# Fitting an antibody to the helices of a metal-sensitive regulator

The target is a metal-sensitive transcriptional regulator from Bacillota, or possibly one domain of it.

Target sequence: MIDKEKMSHELKNRLNRIEGQVRGVHKLIDNQATCEDVLIQLAAIKAAVEQVGMKVLGCYMADAVAAQVQQGQDPTSSIDQAIKLLGRLG

The site is helical, with basic and polar side chains near small glycines and alanines and a few larger hydrophobic residues. The binder is an antibody Fv, the paired variable domains of a heavy and a light chain.

Starting design: VH: QVQLVQSGAEVKKPGSSVKVSCRASGGSFDDHVISWVRQAPGQGLEWMGGILPFADLTHYAQKFQGRVTITADASTSTAYMELSSLRSEDTAVYYCARGNNDDDDVQFPFSTAFDYWGQGTLVTVSS VL: AIRMTQSPSSVSASVGDRVTITCRASQSIDKELAWYQQKPGKAPKLLIYSASTLQSGVPSRFSGSGSGTDFTLTISSLQPEDFATYYCQQRDLTGNTFGPGTKVDIK

Backbone model:
């Protein structure tokens, strides 16, 4: 089973870094940085969000599969939903 | 324990290229910036550029734009730095270094503190 | 690009001395500054990041302070293993710049 408190702490740390990177974009714009600098920063933020999304998706799959197996159910529907959500993420 | 192990020393002629490898072990590879920093004999440290492997996103210092190429292979947890059109002033120890993800106040991922360093690779450029 | 200076360029000190090294940025970098120790023939070692945050495993005799343009690294009681060269590093906007280094030698 996923330790929910440990996962929450890790997700929040990653989100804190993303928040800092968004503030970095504000500084780039304020300092009239090149479009290339801004785009590199935005690309890094996009990748960081996708990484958080993959971790959240992994947590959802682990919880959903474990619950359905414990109840003697087929986990296929939870796996199908996770694949659909993965498509929306990226 | 995180370790960065670099390829061995090289002797090169002016005008040629060098490619240095940096293999990471004992920690995650993909979500850390891997940077390259050089140090000429008796001189200070000079950042060359870095890569964020999971995004395959690179950023280079202006001084090295056009001469440096940084790549990564996530399957082997290895980063590479290639420097072309070598000159005698490129003689230096080249370090790879890993960005510190414990600092949640980082605003620019390529401009981060480096918590682990490779052992360094001496590249000598001589006629 | 931001220029970094360090002072002094070198200092001679005895074990037990308090050593203070300063680093100055040509424009404000908030707290985007790190400190490194480097011994001859070795890679740099991170001591301090975000101006004042001590890296894990680094002895508490090392401390950092400052914000904006002026930063200090302090060694409260110099030990034999602390004789090394110390570099500051700014981490800002589009790249990294290291200071020129401060060599701490035995008196």
């Amino acid at each position: 089973m996923i330790d929910k408190e440990k996962m929450s702490h890790e997700l929040k740390n990653r989100l804190n870094r993303i928040e800092g990177q968004v503030r970095g974009v504000h500084k780039l714009i304020d300092n009239q940085a090149t479009c290339e600098d801004v785009l590199i920063q935005l690309a890094a933020i996009k990748a960081a969000v996708e990484q958080v999304g993959m971790k959240v998706l992994g947590c959802y799959m682990a919880d959903a599969v474990a619950a359905q197996v414990q109840q003697g159910q087929d986990p296929t529907s939870s796996i199908d939903q996770a694949i659909k959500l993965l498509g929306r993420l990226g | 324990q995180v370790q960065l192990v670099q390829s061995g020393a090289e002797v090169k002629k002016p005008g040629s290229s060098v490619k240095v490898s940096c293999r990471a072990s004992g920690g995650s590879f993909d979500d850390h910036v891997i940077s390259w920093v050089r140090q000429a004999p008796g001189q200070g440290l000079e950042w060359m550029g870095g890569i964020l492997p999971f995004a395959d996103l690179t950023h280079y210092a202006q001084k090295f734009q056009g001469r440096v190429t940084i790549t990564a292979d996530a399957s082997t947890s290895t980063a590479y730095m290639e420097l072309s059109s070598l000159r005698s002033e490129d003689t230096a120890v080249y370090y790879c270094a890993r960005g510190n993800n414990d600092d949640d106040d980082v605003q620019f991922p390529f401009s981060t503190a480096f918590d682990y360093w490779g052992q360094g690779t001496l590249v000598t450029v001589s006629s | 690009a931001i220029r970094m200076t360090q002072s002094p360029s070198s200092v001679s000190a005895s074990v037990g001395d308090r050593v203070t090294i300063t680093c100055r940025a040509s424009q404000s970098i908030d707290k985007e500054l790190a400190w490194y120790q480097q011994k001859p023939g070795k890679a740099p070692k991170l001591l301090i990041y975000s101006a004042s945050t001590l890296q894990s495993g680094v002895p508490s005799r090392f401390s950092g302070s400052g914000s904006g343009t002026d930063f200090t690294l302090t060694i409260s009681s110099l030990q034999p293993e602390d004789f090394a060269t110390y570099y500051c590093q700014q981490r800002d906007l589009t790249g990294n710049t290291f200071g020129p280094g401060t060599k701490v030698d035995i008196k």

Every structure and outcome here is a computed prediction, untested by experiment. Numbering runs sequentially along each chain. Antibody residues are labelled heavy or light, and all others belong to the target. In each round, a script edits the best design so far, called the template.

## The heavy loops and light CDR3

Round 1 changes heavy leucine 57 to arginine, heavy asparagine 101 to aspartate and light leucine 93 to tyrosine. The original residues touch, respectively, Ala43 and Ala44; Arg17; and Lys27, Leu28 and Asn31. The variant is a poorer predicted binder and is dropped. Its position on the target is uncertain, so contacts cannot explain why.

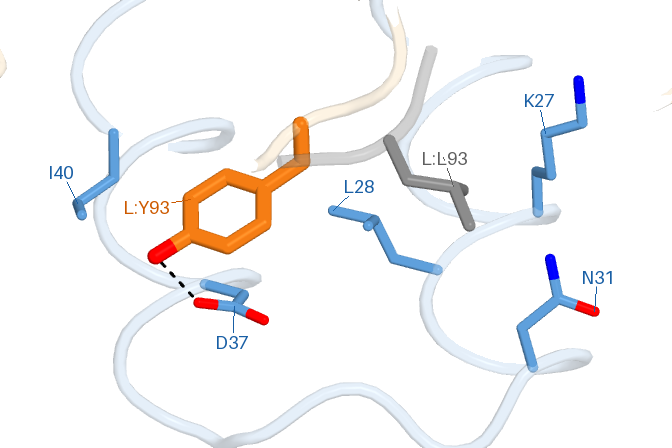
Light leucine 93 to tyrosine near Lys27, Leu28 and Asn31, with the old side chain gray, the new one orange and target residues blue. The close-ups each come from a single predicted structure, whose polar contacts are dashed; the discussion ignores those that don't recur across predictions.

Round 2 takes heavy aspartate 104 to glutamate and heavy proline 109 to aspartate. The old aspartate rests against Asn16, the proline against Gln21. This pair is predicted to weaken binding, and no dependable placement emerges. Losing proline's rigidity may unsettle the loop.

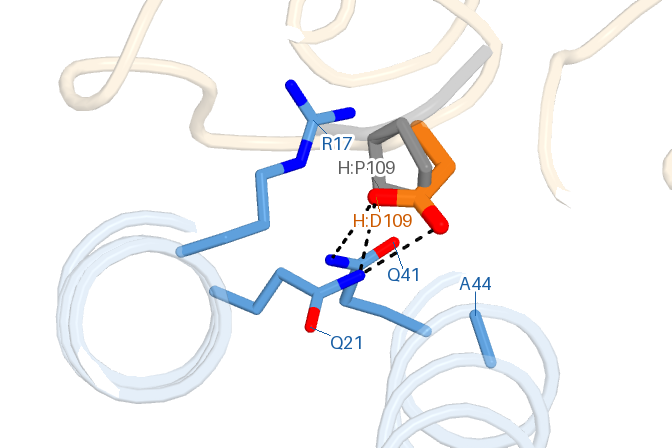
Heavy proline 109 to aspartate, shown with Arg17, Gln21, Gln41 and Ala44.

In round 3, heavy proline 109 to arginine joins light aspartate 30 to proline and light leucine 93 to serine. These positions meet Gln21, form a salt bridge with Lys27, and cover Lys27, Leu28 and Asn31, respectively. The result is a far poorer predicted binder. The complex is too uncertain to interpret, though the edits remove both a charge partner and hydrophobic surface.

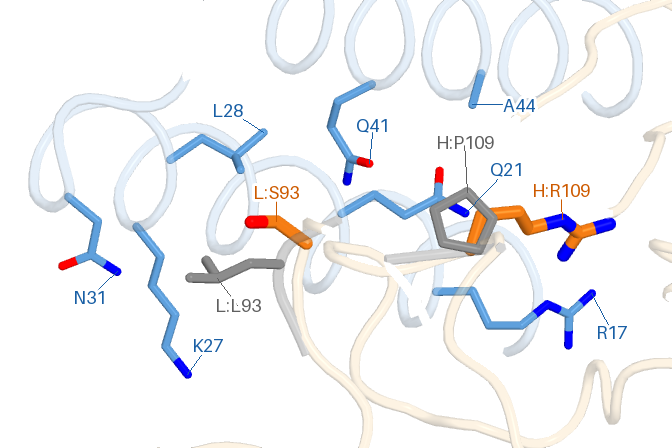
Heavy proline 109 to arginine and light leucine 93 to serine, overlaid on the template's pose near Gln21, Lys27 and Leu28.

Round 4 changes heavy alanine 55 to methionine and light leucine 93 to phenylalanine. The alanine only grazes Ala47, while the leucine lies over Lys27, Leu28 and Asn31. Together they are predicted to weaken binding, with no reliable structure to show why. The starting design remains the template.

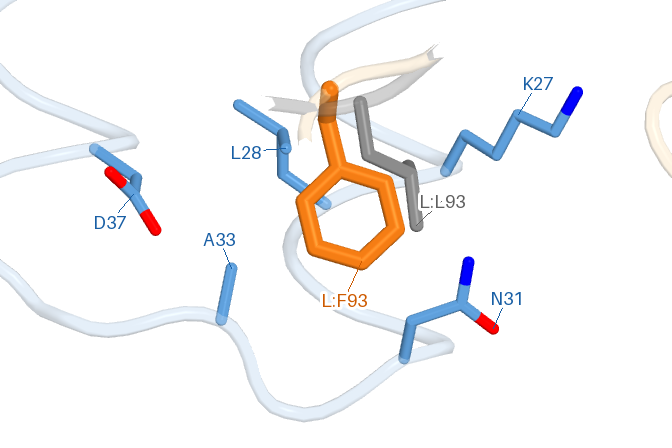
Light leucine 93 to phenylalanine beside Lys27, Leu28 and Asn31.

## Around Gln51 and Gly20

Round 5 makes one edit, heavy phenylalanine 54 to valine, where the ring lies against Ala47 and Gln51. It is predicted to strengthen binding and enters the template. Valine keeps only the Gln51 contact, but hydrogen bonds appear elsewhere, from the heavy Asn101 backbone to Asn13 and from heavy Asp104 to Asn16. A smaller side chain may let the antibody settle more comfortably.

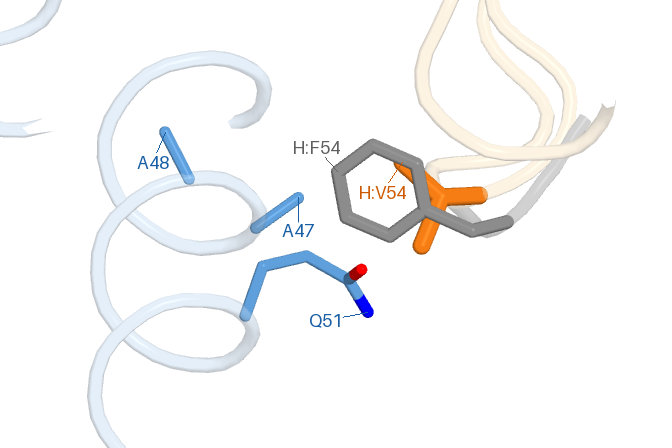
Heavy phenylalanine 54 to valine, with Ala47, Ala48 and Gln51.

Round 6 combines heavy aspartate 102 to arginine, heavy glutamine 107 to tyrosine and light threonine 94 to leucine. The aspartate brushes Asn13, the glutamine touches Gly20 and hydrogen-bonds through its backbone to Gln41, and the threonine has no lasting contact. This is a better predicted binder, and all three edits carry forward.

Heavy Tyr107 spreads across Arg17, Gly20 and Gln21, keeps the Gln41 bond and adds a backbone-to-backbone bond with Gly20. Light Leu94 reaches Asp37 and Ile40, while heavy Arg102 just skims Arg17. Heavy His59 also meets Ile40, though the hydrogen bonds gained in round 5 disappear. Glycine leaves room for a flat ring on a helix, and leucine suits the nonpolar Ile40, so either could contribute.

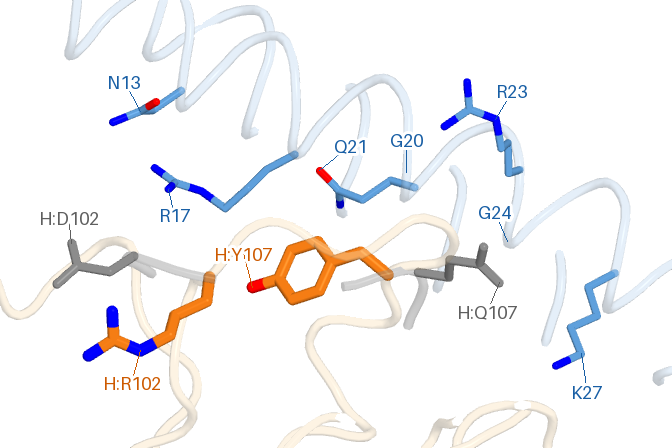
Heavy glutamine 107 to tyrosine and heavy aspartate 102 to arginine, near Asn13, Arg17, Gly20 and Gln21.

## Gln51 and the Lys27 patch

Round 7 pairs heavy valine 54 to asparagine with light aspartate 92 to serine. The valine contacts Gln51, and the aspartate forms a salt bridge with Lys27. Predicted binding is about the same, so the template stands. Asparagine sits loosely by Ala47 and Gln51, serine hardly reaches Lys27, and light Glu32 picks up a salt bridge to that lysine.

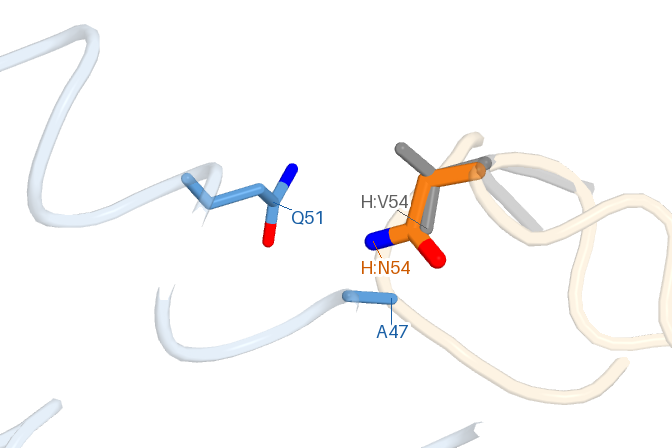
Heavy valine 54 to asparagine beside Ala47 and Gln51.

Round 8 tries light aspartate 92 to serine alone, at the same Lys27 salt bridge. It makes little difference to predicted binding and is not kept. Light Glu32 again steps in, suggesting that Lys27 can accept more than one acidic partner.

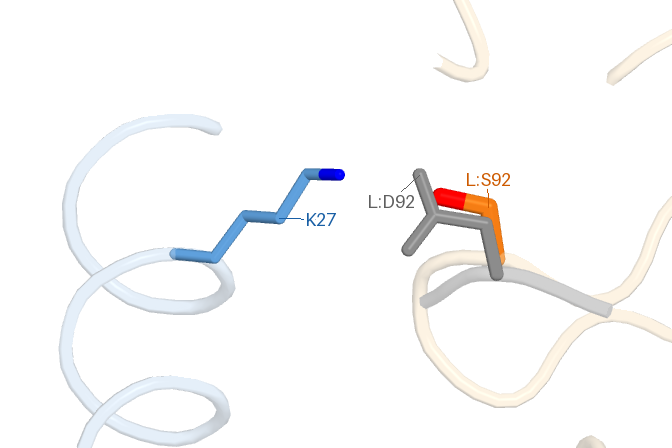
Light aspartate 92 to serine next to Lys27.

Round 9 isolates light leucine 93 to phenylalanine, at the contact with Lys27, Leu28 and Asn31. The variant is a poorer predicted binder. The ring touches the same residues, but light Asp92 loses its salt bridge, this time without a replacement. The extra bulk probably disturbs the neighbouring charge pair.

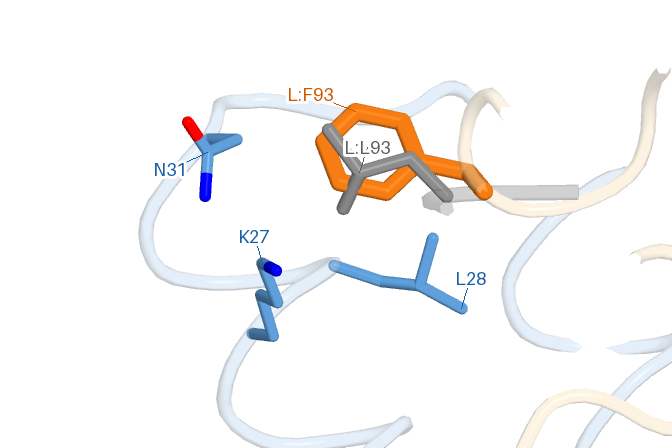
Light leucine 93 to phenylalanine against Lys27, Leu28 and Asn31.

## Heavy CDR3 across Arg17, Gly20 and Gln21

Round 10 changes heavy tyrosine 107 to serine and heavy phenylalanine 110 to methionine. The tyrosine covers Arg17, Gly20 and Gln21, with backbone bonds to Gly20 and Gln41, and the phenylalanine touches Ile40. The pair is predicted to weaken binding greatly. No trustworthy pose results, but losing both rings plausibly strips away much of the loop's packing surface.

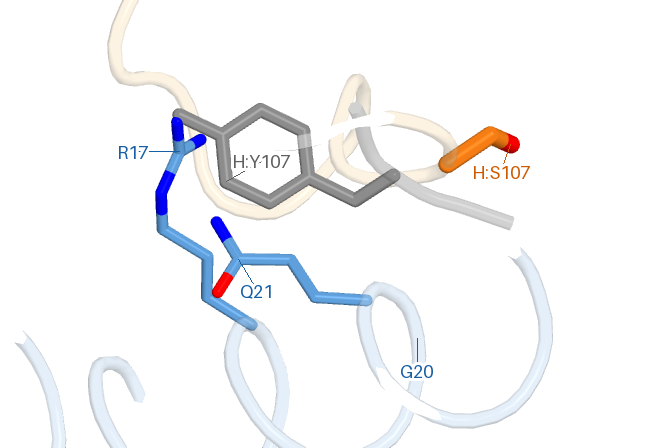
Heavy tyrosine 107 to serine, with Arg17, Gly20 and Gln21.

Round 11 brings heavy aspartate 31 to glutamine, heavy tyrosine 107 to threonine and light aspartate 30 to glutamate. The aspartates pair with Arg14 and Lys27, respectively, and the tyrosine lies over Gly20. A far poorer predicted binder results, with no clear placement. The missing ring or the lost charge near Arg14 could be responsible.

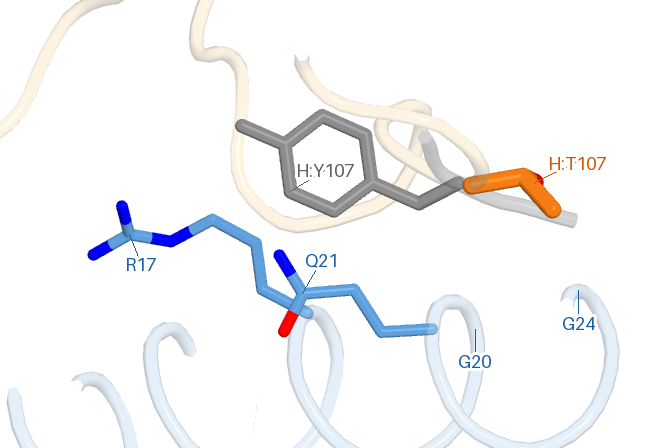
Heavy tyrosine 107 to threonine near Arg17, Gly20, Gln21 and Gly24.

In round 12 the edits are heavy tyrosine 107 to phenylalanine, heavy proline 109 to phenylalanine and light leucine 94 to alanine. The old residues touch the Gly20 patch, Gln21, and Asp37 and Ile40, in that order. They are predicted to weaken binding sharply, and the pose is unresolved. With a proline and a leucine also gone, this says little about the tyrosine's hydroxyl.

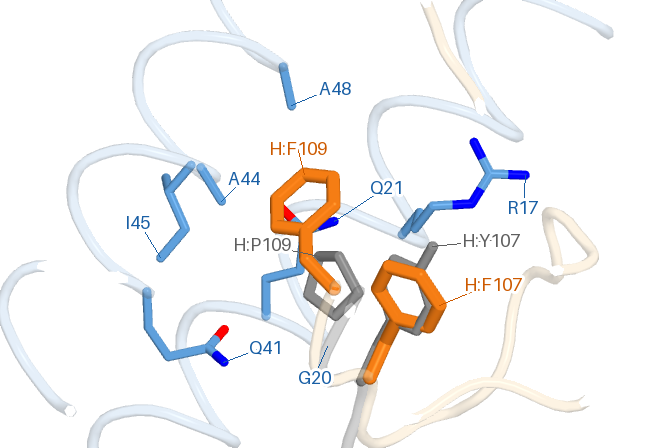
Heavy tyrosine 107 to phenylalanine and heavy proline 109 to phenylalanine, around Arg17, Gly20, Gln21 and Gln41.

Round 13 changes heavy asparagine 101 to leucine and light glycine 95 to isoleucine. The asparagine rests on Arg17, and the glycine makes no consistent contact. The combination is predicted to strengthen binding and becomes the template. Leucine still meets Arg17 and isoleucine stays off the target, so the contacts do not explain the gain. Leucine may suit arginine's hydrocarbon stem, or isoleucine may stiffen its loop.

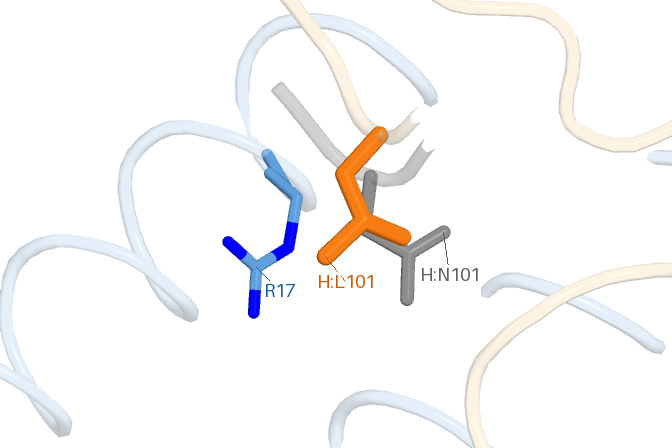
Heavy asparagine 101 to leucine alongside Arg17.

Round 14 tests heavy leucine 52 to isoleucine with heavy tyrosine 107 to tryptophan. The leucine contacts Ala44, and the tyrosine spans Arg17, Gly20 and Gln21. This design is a poorer predicted binder. Isoleucine only brushes Ala44, while tryptophan shifts to Gly20 and Arg23, keeping the Gln41 bond but losing the one to Gly20. Either change in fit could account for it.

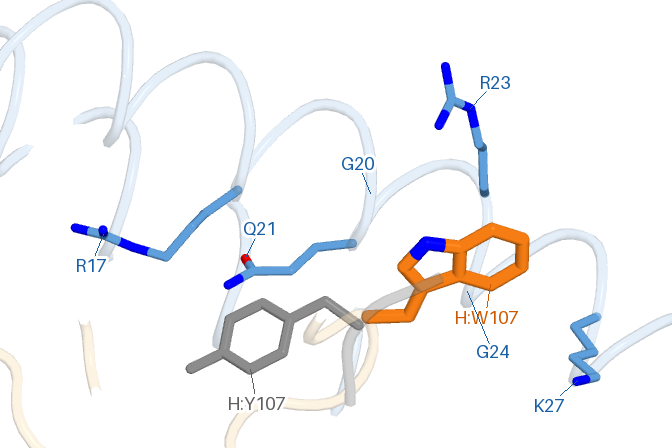
Heavy tyrosine 107 to tryptophan among Arg17, Gly20, Gln21 and Arg23.

## Ile40 and the light chain contacts

Round 15 changes heavy leucine 57 to phenylalanine and light leucine 93 to tyrosine. The first leucine covers Ile40, Ala43 and Ala44, the second Lys27, Leu28 and Asn31. The edits are predicted to weaken binding substantially.

Phenylalanine keeps the same partners, while tyrosine leaves Lys27, touches Leu28 and Ala33 and hydrogen-bonds to Asn31. Heavy Phe110 loses Ile40, light Leu94 loses Leu28, and light Asp92 loses its salt bridge. Heavy Asp30 and heavy Asp31 gain salt bridges to Arg14 and Arg17, evidently without compensating. The larger rings may tilt the antibody away from its hydrophobic contacts.

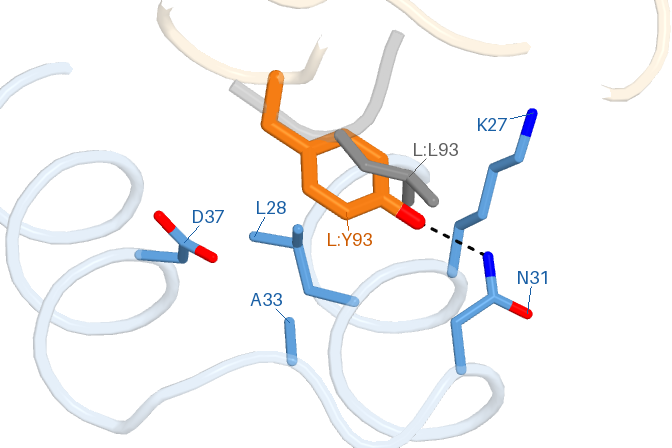
Light leucine 93 to tyrosine, with Lys27, Leu28, Asn31 and Ala33.

Round 16 takes light aspartate 30 to valine, at another salt bridge with Lys27. Predicted binding is essentially unchanged, and the template stays. Valine has no stable contact, and light Leu94 slips off Leu28. Light Asp92 presumably satisfies the lysine well enough.

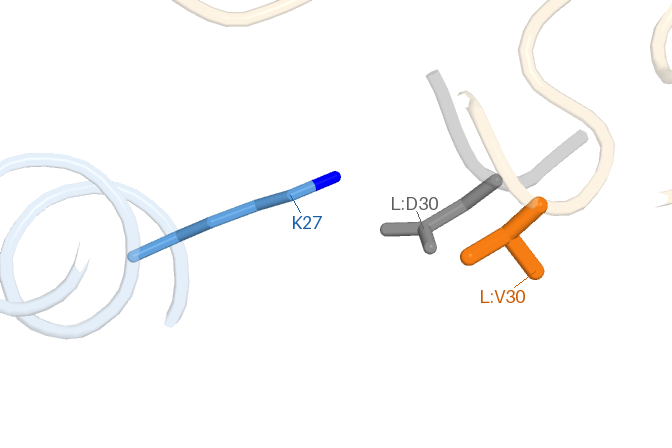
Light aspartate 30 to valine near Lys27.

## Gly20 and its neighbours

Round 17 combines heavy tyrosine 107 to tryptophan, over Arg17, Gly20 and Gln21, with light aspartate 92 to tyrosine, at the Lys27 salt bridge. The variant is a poorer predicted binder. Tryptophan preserves the old contacts and backbone bonds, while the new tyrosine leans on Lys27 without a charge to offer. Since serine is tolerated there, bulk at either position may matter more than the lost charge.

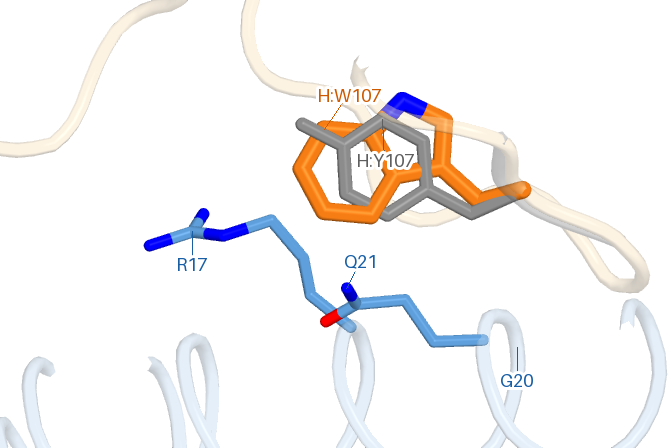
Heavy tyrosine 107 to tryptophan over Arg17, Gly20 and Gln21.

Round 18 changes heavy valine 54 to phenylalanine, heavy arginine 102 to tryptophan and heavy tyrosine 107 to lysine. The valine touches Gln51 and the tyrosine covers the Gly20 patch. The arginine now contacts Asn16 and Arg17 and hydrogen-bonds to the Asn16 backbone, though it sits near the like-charged Arg23. The set is predicted to weaken binding.

Phenylalanine reaches Ala47, Ala48 and Gln51, and tryptophan meets Arg14 and Arg17, with backbone bonds to Asn13 and Arg17. Lysine keeps only the Gln41 bond, while heavy Leu52 and heavy Leu101 lose their contacts. Gains at the edge seem not to repay losses at the centre.

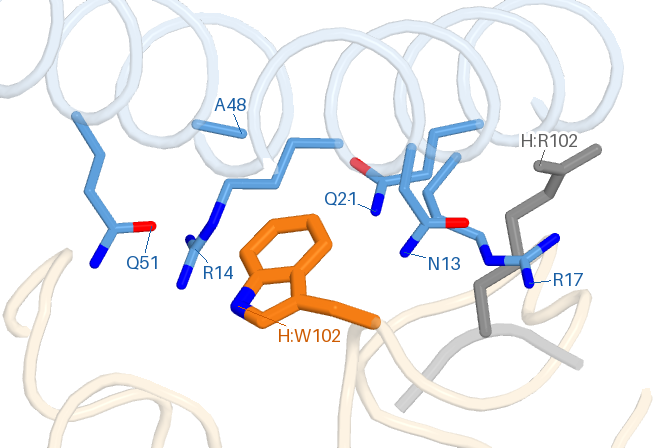
Heavy arginine 102 to tryptophan near Asn13, Arg14 and Arg17, with the template overlaid on the new pose.

## What this target wants

The best design is the template from round 13. It carries heavy Val54, Leu101, Arg102 and Tyr107, plus light Leu94 and Ile95. It is a far better predicted binder than the start, though confidence in its interface is only moderate.

Final design: VH: QVQLVQSGAEVKKPGSSVKVSCRASGGSFDDHVISWVRQAPGQGLEWMGGILPVADLTHYAQKFQGRVTITADASTSTAYMELSSLRSEDTAVYYCARGNLRDDDVYFPFSTAFDYWGQGTLVTVSS VL: AIRMTQSPSSVSASVGDRVTITCRASQSIDKELAWYQQKPGKAPKLLIYSASTLQSGVPSRFSGSGSGTDFTLTISSLQPEDFATYYCQQRDLLINTFGPGTKVDIK

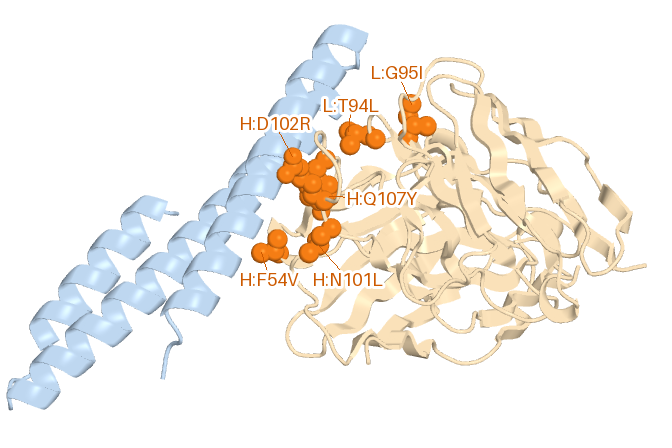
The final complex, with the target pale blue, the binder pale orange and side chains that differ from the start as orange spheres.

The predictions favor a centre built on heavy CDR3: tyrosine at heavy 107 over Gly20, heavy Phe108 across Gly24, Lys27, Leu28 and Gln41, heavy Pro109 against Gln21, and heavy Phe110 on Ile40. Every variant replacing that tyrosine or proline fares worse, although each carries other edits too.

Around this centre, they favor aliphatic side chains: leucines at heavy 52 and 57 near Ala44, at heavy 101 on Arg17, and at light 93 and 94 around Leu28 and Ile40. Heavy 54 suits something compact. Acidic residues complement the basic rim, with heavy Asp31 at Arg14 and heavy Asp105 at Arg23, while Lys27 can spare either light Asp30 or light Asp92 individually.

The clearest things to avoid are phenylalanine at heavy 54 and at light 93, each disfavored in a single-edit comparison. On these helices, a larger ring can preserve or add local contacts and still lower predicted binding.